A lysine projects from the β-sheet of the target, a DUF4019 domain-containing protein from Comamonadaceae, on a face bordered by helices and loops. The binder is an antibody Fv directed at this face. All structures and changes in binding described here are computed, and however reasonable they look, none has been measured.

Target sequence: MKPFLPHFLAACTLALAGSCALAQDGSSADELIQAGLGSLKQIDENRAGEIWDTASAFVKTRFPKAEFVANTQRSRQTVGVVARRDWASVTRIRYLDDSTGIPAGLYANVDFATRLTNDKTVFEKVSFRLEPQGWRLTGYVPRENQ

Starting Fv: VH: QVQLVQSGAEVKKPGSSVKVSCKASGGSISNSAVSWVRQAPGQGLEWMGWIVPSLGTTNYAQKFQGRVIITADESSNTAYMELNSLKSEDTAVYYCAKDKGVAAIFGVKGIHLLFLIWGQGTMVTVSS VL: DIVLTQTPLSLPVSLGDQASISCRSSQSLLHSDGNTYLHWYLQKPGQSPKLLIYKVSNRYSGVPDRFSGSGSGTDFTLKISRVEAEDLGVYFCSQSNKPGTATFGAGTKLELK

Modelled complex:
């Protein structure tokens, strides 16, 4: 029965769809982390165009699709081959007005510690704005840990 | 309320360097563009450059490129401006100023700058 | 660089007067996103500058409604409907049309006659 405990735990994790129901209660850190991992998967797979297609109007206005895709892919190419990602922090920022050209609303940054297959660690920041349909990506910035 | 407190006045000789500090309280600088703006006696305002501490990104006005270094220490919530090769025309009050946050938006060199919160200013006098 | 030209450089007033300050840009400040990033700051004697108006006409929080901004393209105006003693100081226009950069006008000193 010990060999099935990880299998049973994986099934219990999937059966923890009740935990997914708890995540719908708000902008939990787990919800943001999953949104970050989902966006990073799209970026890894050269699918930044799909991110832009579902982006808010202000992102589409600020960044033409071709520019957004090219910048995101160029940034991702500096990272290398990913072995795993571990979340490091979740930060929320509320803007009360549009004085800087950023619409008012609730924003979040999710920082990942990303281990590469060459044993280096880089940090990847994924930023979001809360929209009626959920968190929408507003930025992706990798940087070396220095 | 967020406040920016700068280091004290300095008197410098031509050819030397100065490093001015800007410590924030009541809020973090990590996700903001922290700018440096100077004002020579009796003159107007001149933007010098900025840093976004959490991103590690900087941008400098062309006039100061190569002479100014803007840094930050997130753990002490402090930004710094170092100006090298000082000349008498660098005599000015140096201000730090910040917006309310920019780290959530990128893809270009910064955002449309707005100076919401200002430090008290630091007088730097360059004389032989 | 975008040059901002303010007029007048000195504006003597009596308390209760209307004041009007002009800022002209060397090129249009209409951004491709439809915004105009032209701002107004006041520096009172012995103080740091403070934001008054952002994006041409928007009063920042706590700014009295006697301040109003207007204009488009290259020509902008700040008006004070009834000058009070606390309004004295130097007014600067500023532009941040190009992301990550900014320039200022030379300033207009609002002072008692």
């Amino acid at each position: 029965m010990k060999p099935f405990l990880p299998h049973f735990l994986a099934a219990c994790t999937l059966a923890l769809a009740g935990s997914c129901a708890l995540a719908q209660d708000g902008s939990s850190a787990d919800e943001l982390i999953q949104a970050g991992l989902g966006s990073l998967k799209q970026i890894d797979e050269n699918r930044a165009g799909e991110i832009w297609d579902t982006a808010s109007a202000f992102v589409k206005t600020r960044f033409p699709k071709a520019e957004f895709v090219a910048n995101t892919q160029r940034s991702r190419q500096t990272v290398g081959v990913v072995a795993r990602r571990d979340w490091a922090s979740v930060t929320r920022i509320r803007y009360l007005d549009d004085s800087t050209g950023i619409p008012a609303g609730l924003y979040a940054n999710v920082d990942f510690a990303t281990r590469l297959t060459n044993d280096k660690t880089v940090f990847e920041k994924v930023s979001f704005r809360l929209e009626p349909q959920g968190w929408r990506l507003t930025g992706y910035v990798p940087r070396e840990n220095q | 309320q967020v406040q920016l407190v700068q280091s004290g006045a300095e008197v410098k000789k031509p050819g030397s360097s100065v490093k001015v500090s800007c410590k924030a309280s009541g809020g973090s600088i990590s996700n903001s563009a922290v700018s440096w703006v100077r004002q020579a006696p009796g003159q107007g305002l001149e933007w010098m450059g900025w840093i976004v501490p959490s991103l590690g990104t900087t941008n400098y006005a062309q006039k100061f490129q190569g002479r100014v270094i803007i840094t930050a220490d997130e753990s002490s919530n402090t930004a710094y401006m170092e100006l090298n090769s000082l000349k008498s025309e660098d005599t000015a009050v140096y201000y730090c100023a910040k917006d309310k946050g920019v780290a959530a938006i990128f893809g270009v060199k910064g955002i449309h700058l707005l100076f919401l919160i200002w430090g008290q200013g630091t007088m730097v006098t360059v004389s032989s | 660089d975008i040059v901002l030209t303010q007029t007048p450089l000195s504006l003597p007033v009596s308390l209760g007067d209307q004041a009007s300050i002009s800022c002209r840009s060397s090129q249009s400040l209409l951004h491709s996103d439809g915004n105009t990033y032209l701002h107004w700051y006041l520096q009172k004697p012995g103080q740091s500058p403070k934001l008054l108006i952002y994006k041409v006409s928007n009063r920042y929080s706590g700014v009295p409604d006697r301040f109003s901004g207007s204009g488009s393209g290259t020509d902008f105006t700040l008006k004070i409907s009834r000058v009070e003693a606390e309004d004295l100081g130097v007014y600067f226009c500023s532009q941040s049309n190009k992301p990550g950069t900014a320039t200022f006008g030379a300033g207009t000193k609002l002072e008692l006659k």

Binder residues are marked HC (heavy chain) or LC (light chain) and numbered sequentially along each chain; unmarked residues belong to the target. At the start, HC L55 lies against that lysine, K125, and against V141. CDR-H3 reaches across the site from Y95 to F58, while the LC meets the loop from D98 to G101. Each mutant is built on and compared with the reference, the best design up to that point.

LC Y37W is predicted to bind more weakly. The CDR-L1 tyrosine rests against G101, whereas the tryptophan mutant cannot be placed reliably on the target. The larger ring may not fit so close to the loop backbone.

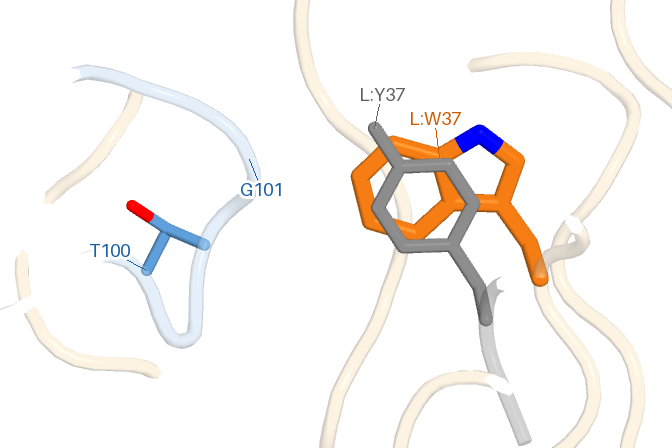
LC Y37W beside T100 and G101, with the old side chain gray, the new one orange and target residues blue. Here and below, any dashes link polar atoms that lie close in one sampled model; the description keeps to bonds found in a majority of the models.

With HC N31D/A104V, predicted affinity rises, and this mutant becomes the reference. In CDR-H1, the asparagine lay against I93; the aspartate instead hydrogen-bonds to N109 and forms a salt bridge with K125. In CDR-H3, HC residue 104 touches the sheet only lightly as either alanine or valine. Charge pairing is the more obvious explanation, but neither mutation is tested alone.

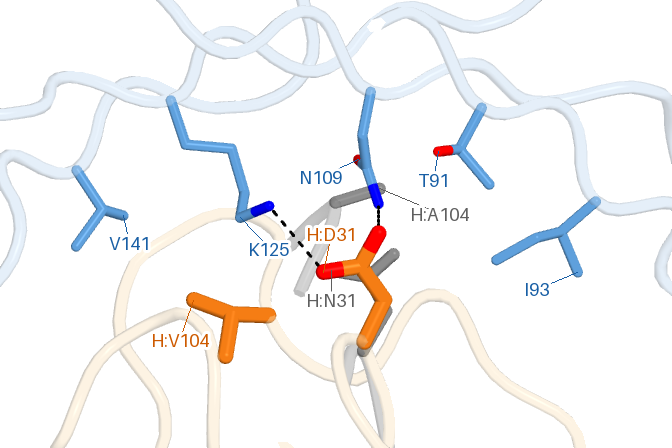
HC N31D/A104V near I93, N109, K125 and V141, with the old binder overlaid on the new pose.

HC L55R lowers predicted affinity. The CDR-H2 leucine covers K125 and V141 and shares a backbone hydrogen bond with E144. Arginine keeps only the V141 contact, and a positive charge is probably unwelcome near K125 and R143.

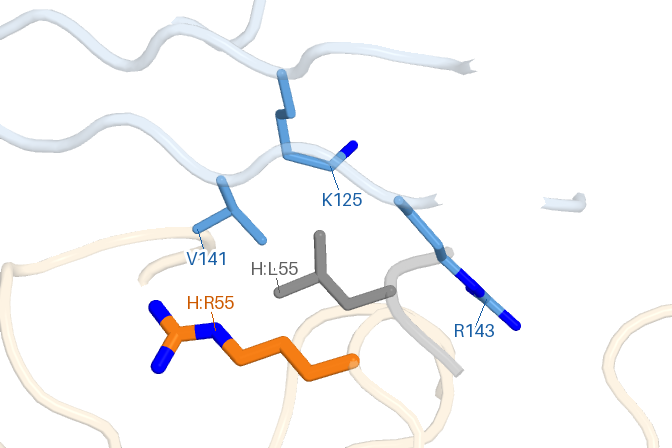
HC L55R with K125, V141 and R143.

Predicted affinity also falls for HC L55G/G101D/G107R combined with LC Y60W. Glycine gives up the leucine's contacts and merely grazes R143. HC D101 preserves the backbone hydrogen bond to Y95, while HC R107 and LC W60 hardly engage the target. A new salt bridge from HC K100 to D97 is not enough to compensate. Losing the leucine is a plausible cause, though the other mutations may contribute.

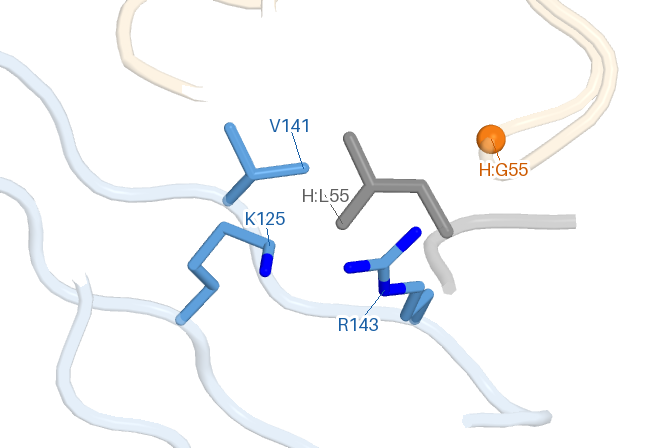
HC L55G with K125, V141 and R143.

HC V102I is predicted to bind more tightly and is carried forward. The valine leans on Y95 and hydrogen-bonds to it through the backbone; with isoleucine, the backbone bonds to N109 instead. HC I105 also loses contact with Y107. The extra methylene may reseat CDR-H3 on the sheet, but the contacts alone do not explain the gain.

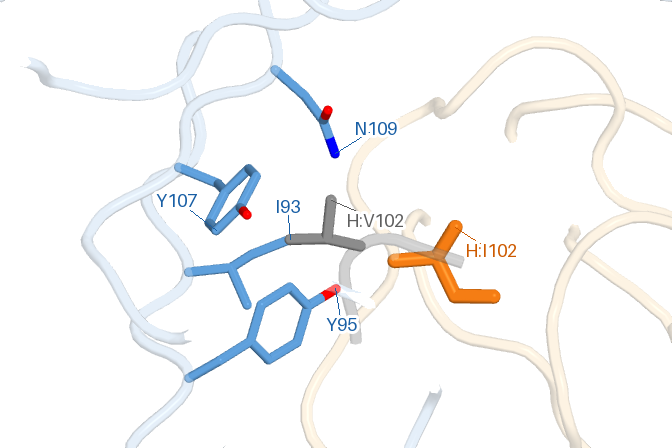
HC V102I among I93, Y95, Y107 and N109.

HC F106G raises predicted affinity and joins the reference. The phenylalanine is nestled against F63, F68, T138 and G139. Glycine sacrifices that packing but makes a backbone-to-backbone hydrogen bond with T138. Removing the ring probably lets CDR-H3 approach the strand more closely, so even a well-contacted aromatic residue can be worth replacing.

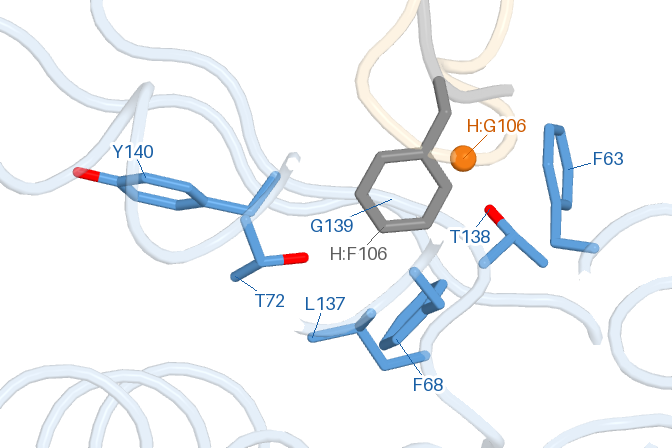
HC F106G near F63, F68 and the strand from L137 to Y140.

For HC V104A/L114S, predicted affinity falls sharply. By now HC V104 sits against K125, G139 and V141, with backbone hydrogen bonds to S127, T138 and G139. Alanine loses the G139 packing and the T138 bond. At the other end of CDR-H3, HC L114 covers S99 and T100, but serine reaches only S99. The hydrogen bonds from HC P53 to R143 and HC S54 to K125 also disappear, suggesting that shrinking both side chains loosens the wider interface.

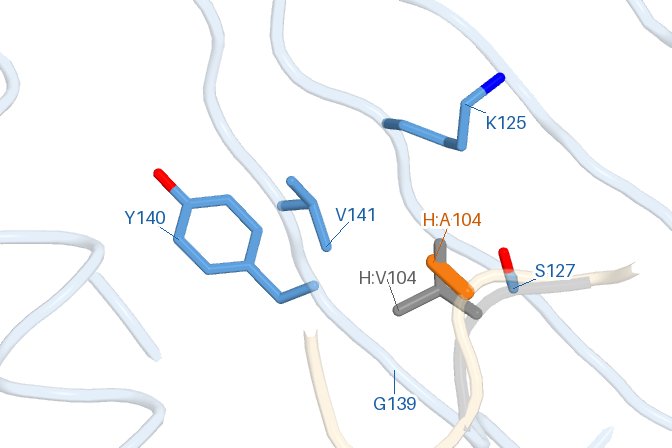
HC V104A with K125, S127, G139 and V141.

HC K100Q/V104A/H112R/L114S is predicted to bind more tightly and becomes the reference. HC K100 only brushed I93, whereas glutamine lies against Y95 and hydrogen-bonds to the L96 backbone. HC H112 only brushed T100, whereas arginine lies along it and bonds to its backbone. HC A104 keeps the valine's backbone bonds this time, HC S114 makes little contact, and HC G106 gains a backbone bond to Y140.

The only difference from the preceding mutant is HC K100Q/H112R, so this pair accounts for the reversal, although its members cannot be separated. Their long polar side chains may secure the target loop well enough for the smaller residues to be tolerated.

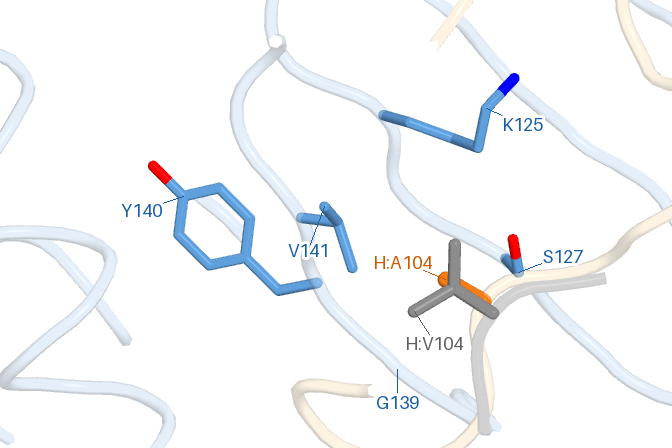
HC V104A, as part of the quadruple mutant, with K125, S127, G139 and V141.

HC V108I leaves predicted affinity about the same and is not kept. Isoleucine turns a glancing CDR-H3 contact with V141 into proper packing, and HC P53 and HC I105 regain contacts with R143 and T138. However, HC G106 loses its bond to Y140, and the changes may simply cancel.

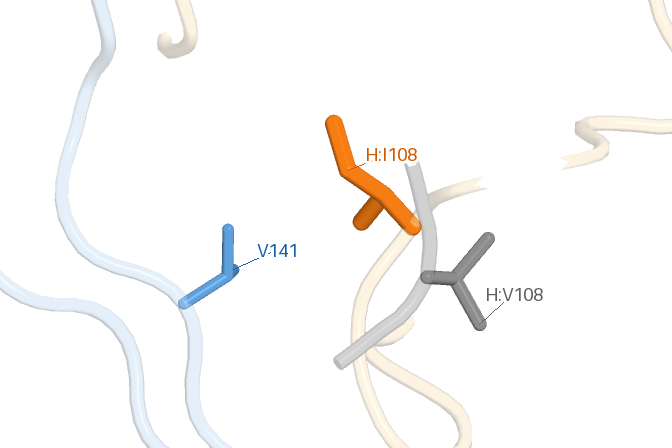
HC V108I beside V141.

HC A103G/I105W is predicted to bind far more weakly. In the reference, HC A103 touches Y107 and bonds to Y95 through its backbone, while HC I105 fits among F58, F63 and I102. The mutant has no dependable pose. Tryptophan may overfill this hydrophobic patch, or glycine may make the loop too flexible.

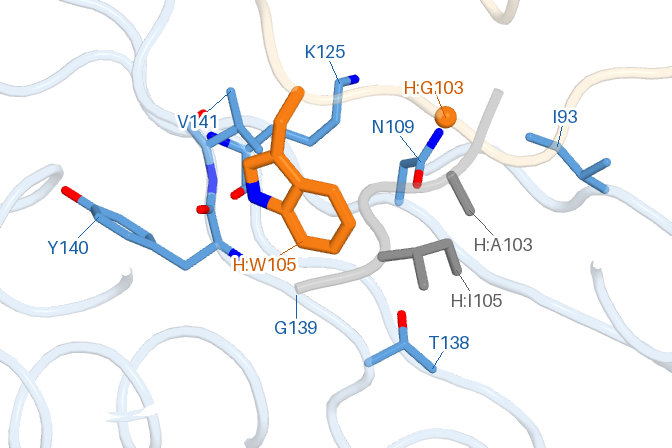
HC A103G/I105W overlaid on the reference pose, near N109, K125 and the strand from T138 to V141.

HC S28R/D31P/S114Y combined with LC Y54M causes a large fall in predicted affinity. Here too the placement is uncertain, so only the old contacts are informative. Proline removes the carboxylate that links HC D31 to T91, N109 and K125, and methionine replaces a framework ring lying against D97 and S99. The two serines had little or no contact. Any of these mutations could contribute.

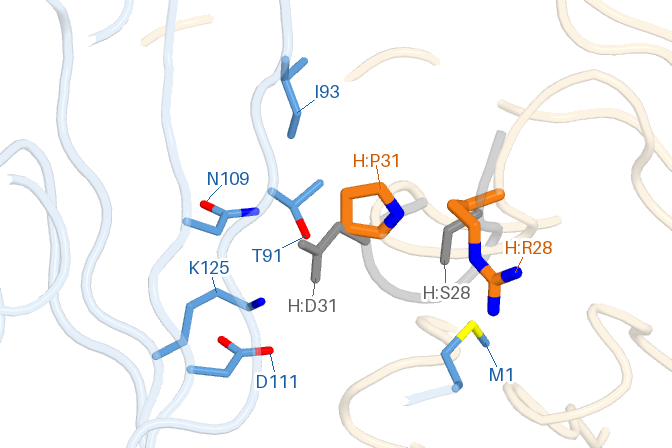
HC S28R/D31P overlaid on the reference pose, near T91, N109, D111 and K125.

With LC H39W, predicted affinity drops steeply. Histidine and tryptophan both just skim S99 from CDR-L1, but HC Q100, HC G106 and HC R112 lose their hydrogen bonds to the L96, Y140 and T100 backbones. The bulky ring probably acts indirectly, by displacing CDR-H3.

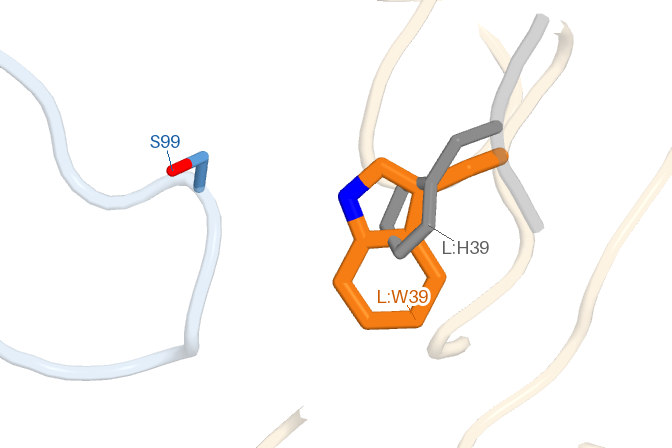
LC H39W beside S99.

HC R112F is predicted to bind more weakly. Phenylalanine still lies against T100, but it cannot donate the arginine's hydrogen bond to that backbone. The bond from HC G106 to Y140 and the contact of HC T57 with E144 are also lost. This suggests that packing alone is insufficient at HC position 112.

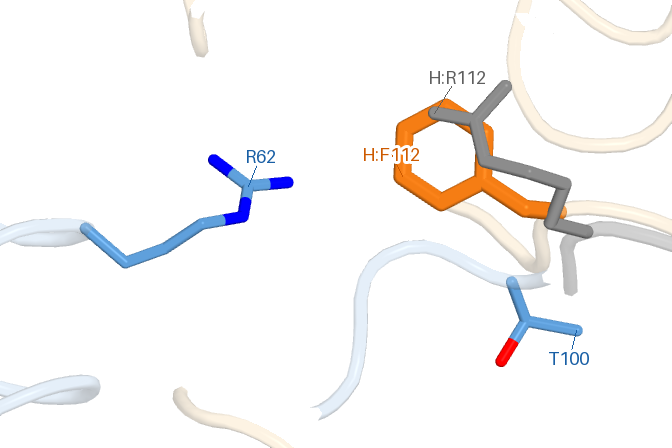
HC R112F with R62 and T100.

HC S28M makes essentially no difference to predicted affinity, and the reference stays. Neither residue holds a lasting contact with the target, so extra hydrophobic surface at this CDR-H1 position appears to go unused.

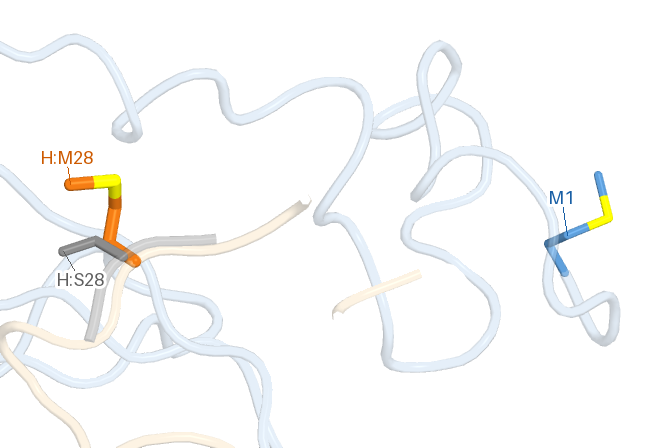
HC S28M with the target's M1.

Predicted affinity falls a long way with HC S54T/G106R. The CDR-H2 serine hydrogen-bonds to K125 and, through its backbone, to R143; the glycine pairs with the T138 and Y140 backbones. No reliable pose emerges for the mutant. Arginine may block the close approach to the strand, as phenylalanine seemed to, but the threonine's share is unknown.

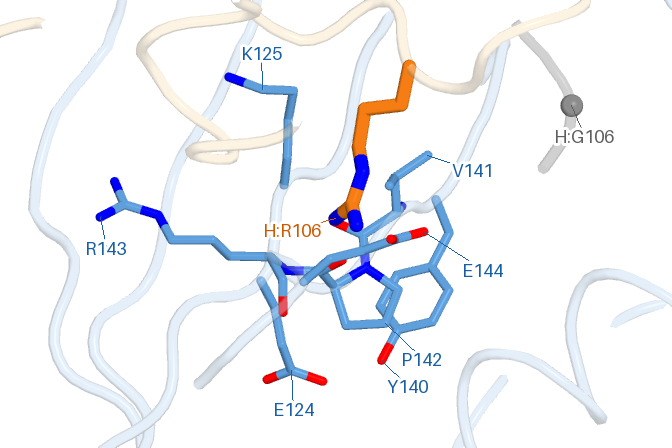
HC G106R overlaid on the reference pose, near K125, Y140, V141 and R143.

HC G101S/I105V is predicted to bind more weakly. Serine keeps the backbone bond to Y95 and adds contact with I93, and valine still meets F58, F63 and I102. Yet HC Q100, HC G106 and HC R112 lose their hydrogen bonds to the target backbone. Either mutation may shift CDR-H3 enough to break them.

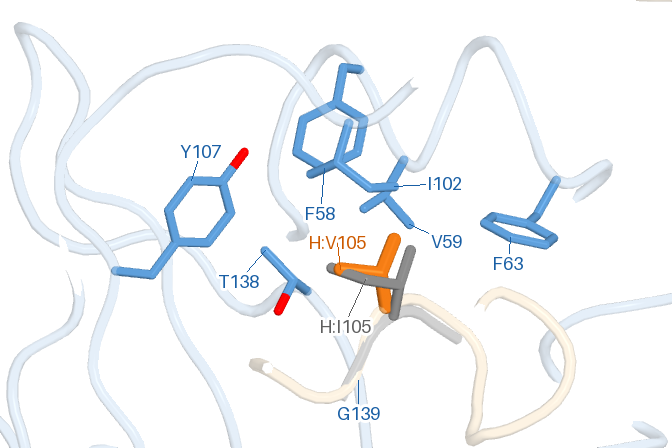
HC I105V among F58, F63 and I102.

HC P53E brings a large drop in predicted affinity. Like the proline, the glutamate hardly reaches R143, and it forms no salt bridge. Meanwhile HC D31 loses its links to N109 and K125. Replacing the proline may reshape CDR-H2, or the new charge may repel the aspartate.

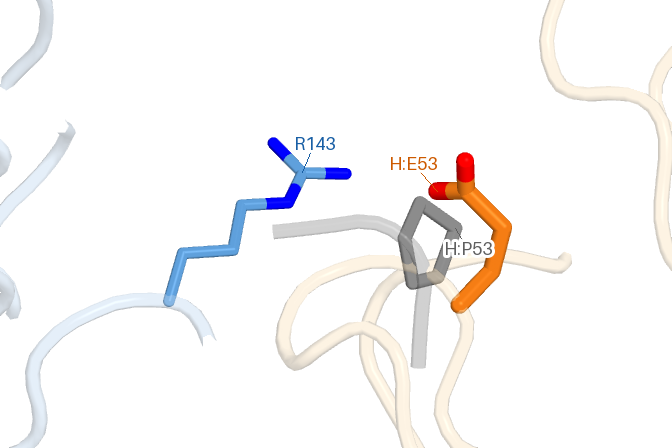
HC P53E beside R143.

The best design overall carries HC N31D/K100Q/V102I/F106G/H112R/L114S, with HC position 104 back at alanine and the LC unchanged. It is predicted to bind far more tightly than the starting Fv, and its interface is modelled with confidence.

Final Fv: VH: QVQLVQSGAEVKKPGSSVKVSCKASGGSISDSAVSWVRQAPGQGLEWMGWIVPSLGTTNYAQKFQGRVIITADESSNTAYMELNSLKSEDTAVYYCAKDQGIAAIGGVKGIRLSFLIWGQGTMVTVSS VL: DIVLTQTPLSLPVSLGDQASISCRSSQSLLHSDGNTYLHWYLQKPGQSPKLLIYKVSNRYSGVPDRFSGSGSGTDFTLKISRVEAEDLGVYFCSQSNKPGTATFGAGTKLELK

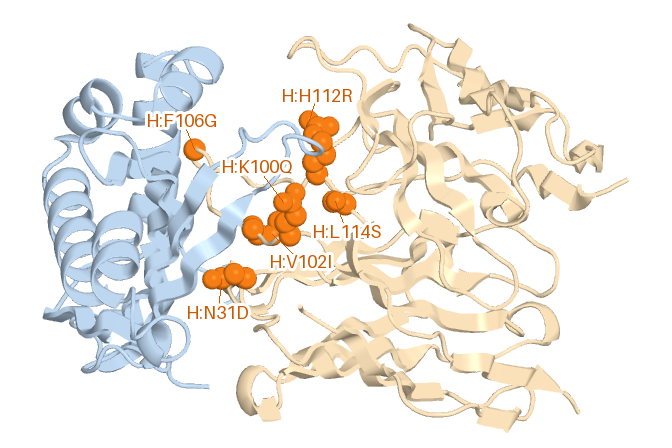
The final complex, with the target pale blue, the binder pale orange and side chains that differ from the start as orange spheres.

Against this target, the predictions favor a CDR-H3 that lies close to the sheet and bonds through its backbone to Y95, N109, S127 and the T138–Y140 strand. Glycine suits HC 106 and isoleucine HC 102, while HC I105 fills the patch formed by F58, F63 and I102. Alanine at HC 104 and serine at HC 114 are favored only in the company of HC Q100 and HC R112, whose long polar side chains reach the L96 and T100 backbones.

Around K125, the favored designs have a carboxylate at HC 31, despite the nearby D111, along with a small hydroxyl at HC 54 and leucine at HC 55. They also keep the tyrosines LC Y37 and LC Y54 against the D97–G101 loop, with LC K55 paired to D98. The predictions argue against tryptophan at LC 37 or LC 39, a large side chain at HC 106, arginine at HC 55, glutamate at HC 53 and the loss of the hydrogen-bond donor at HC 112.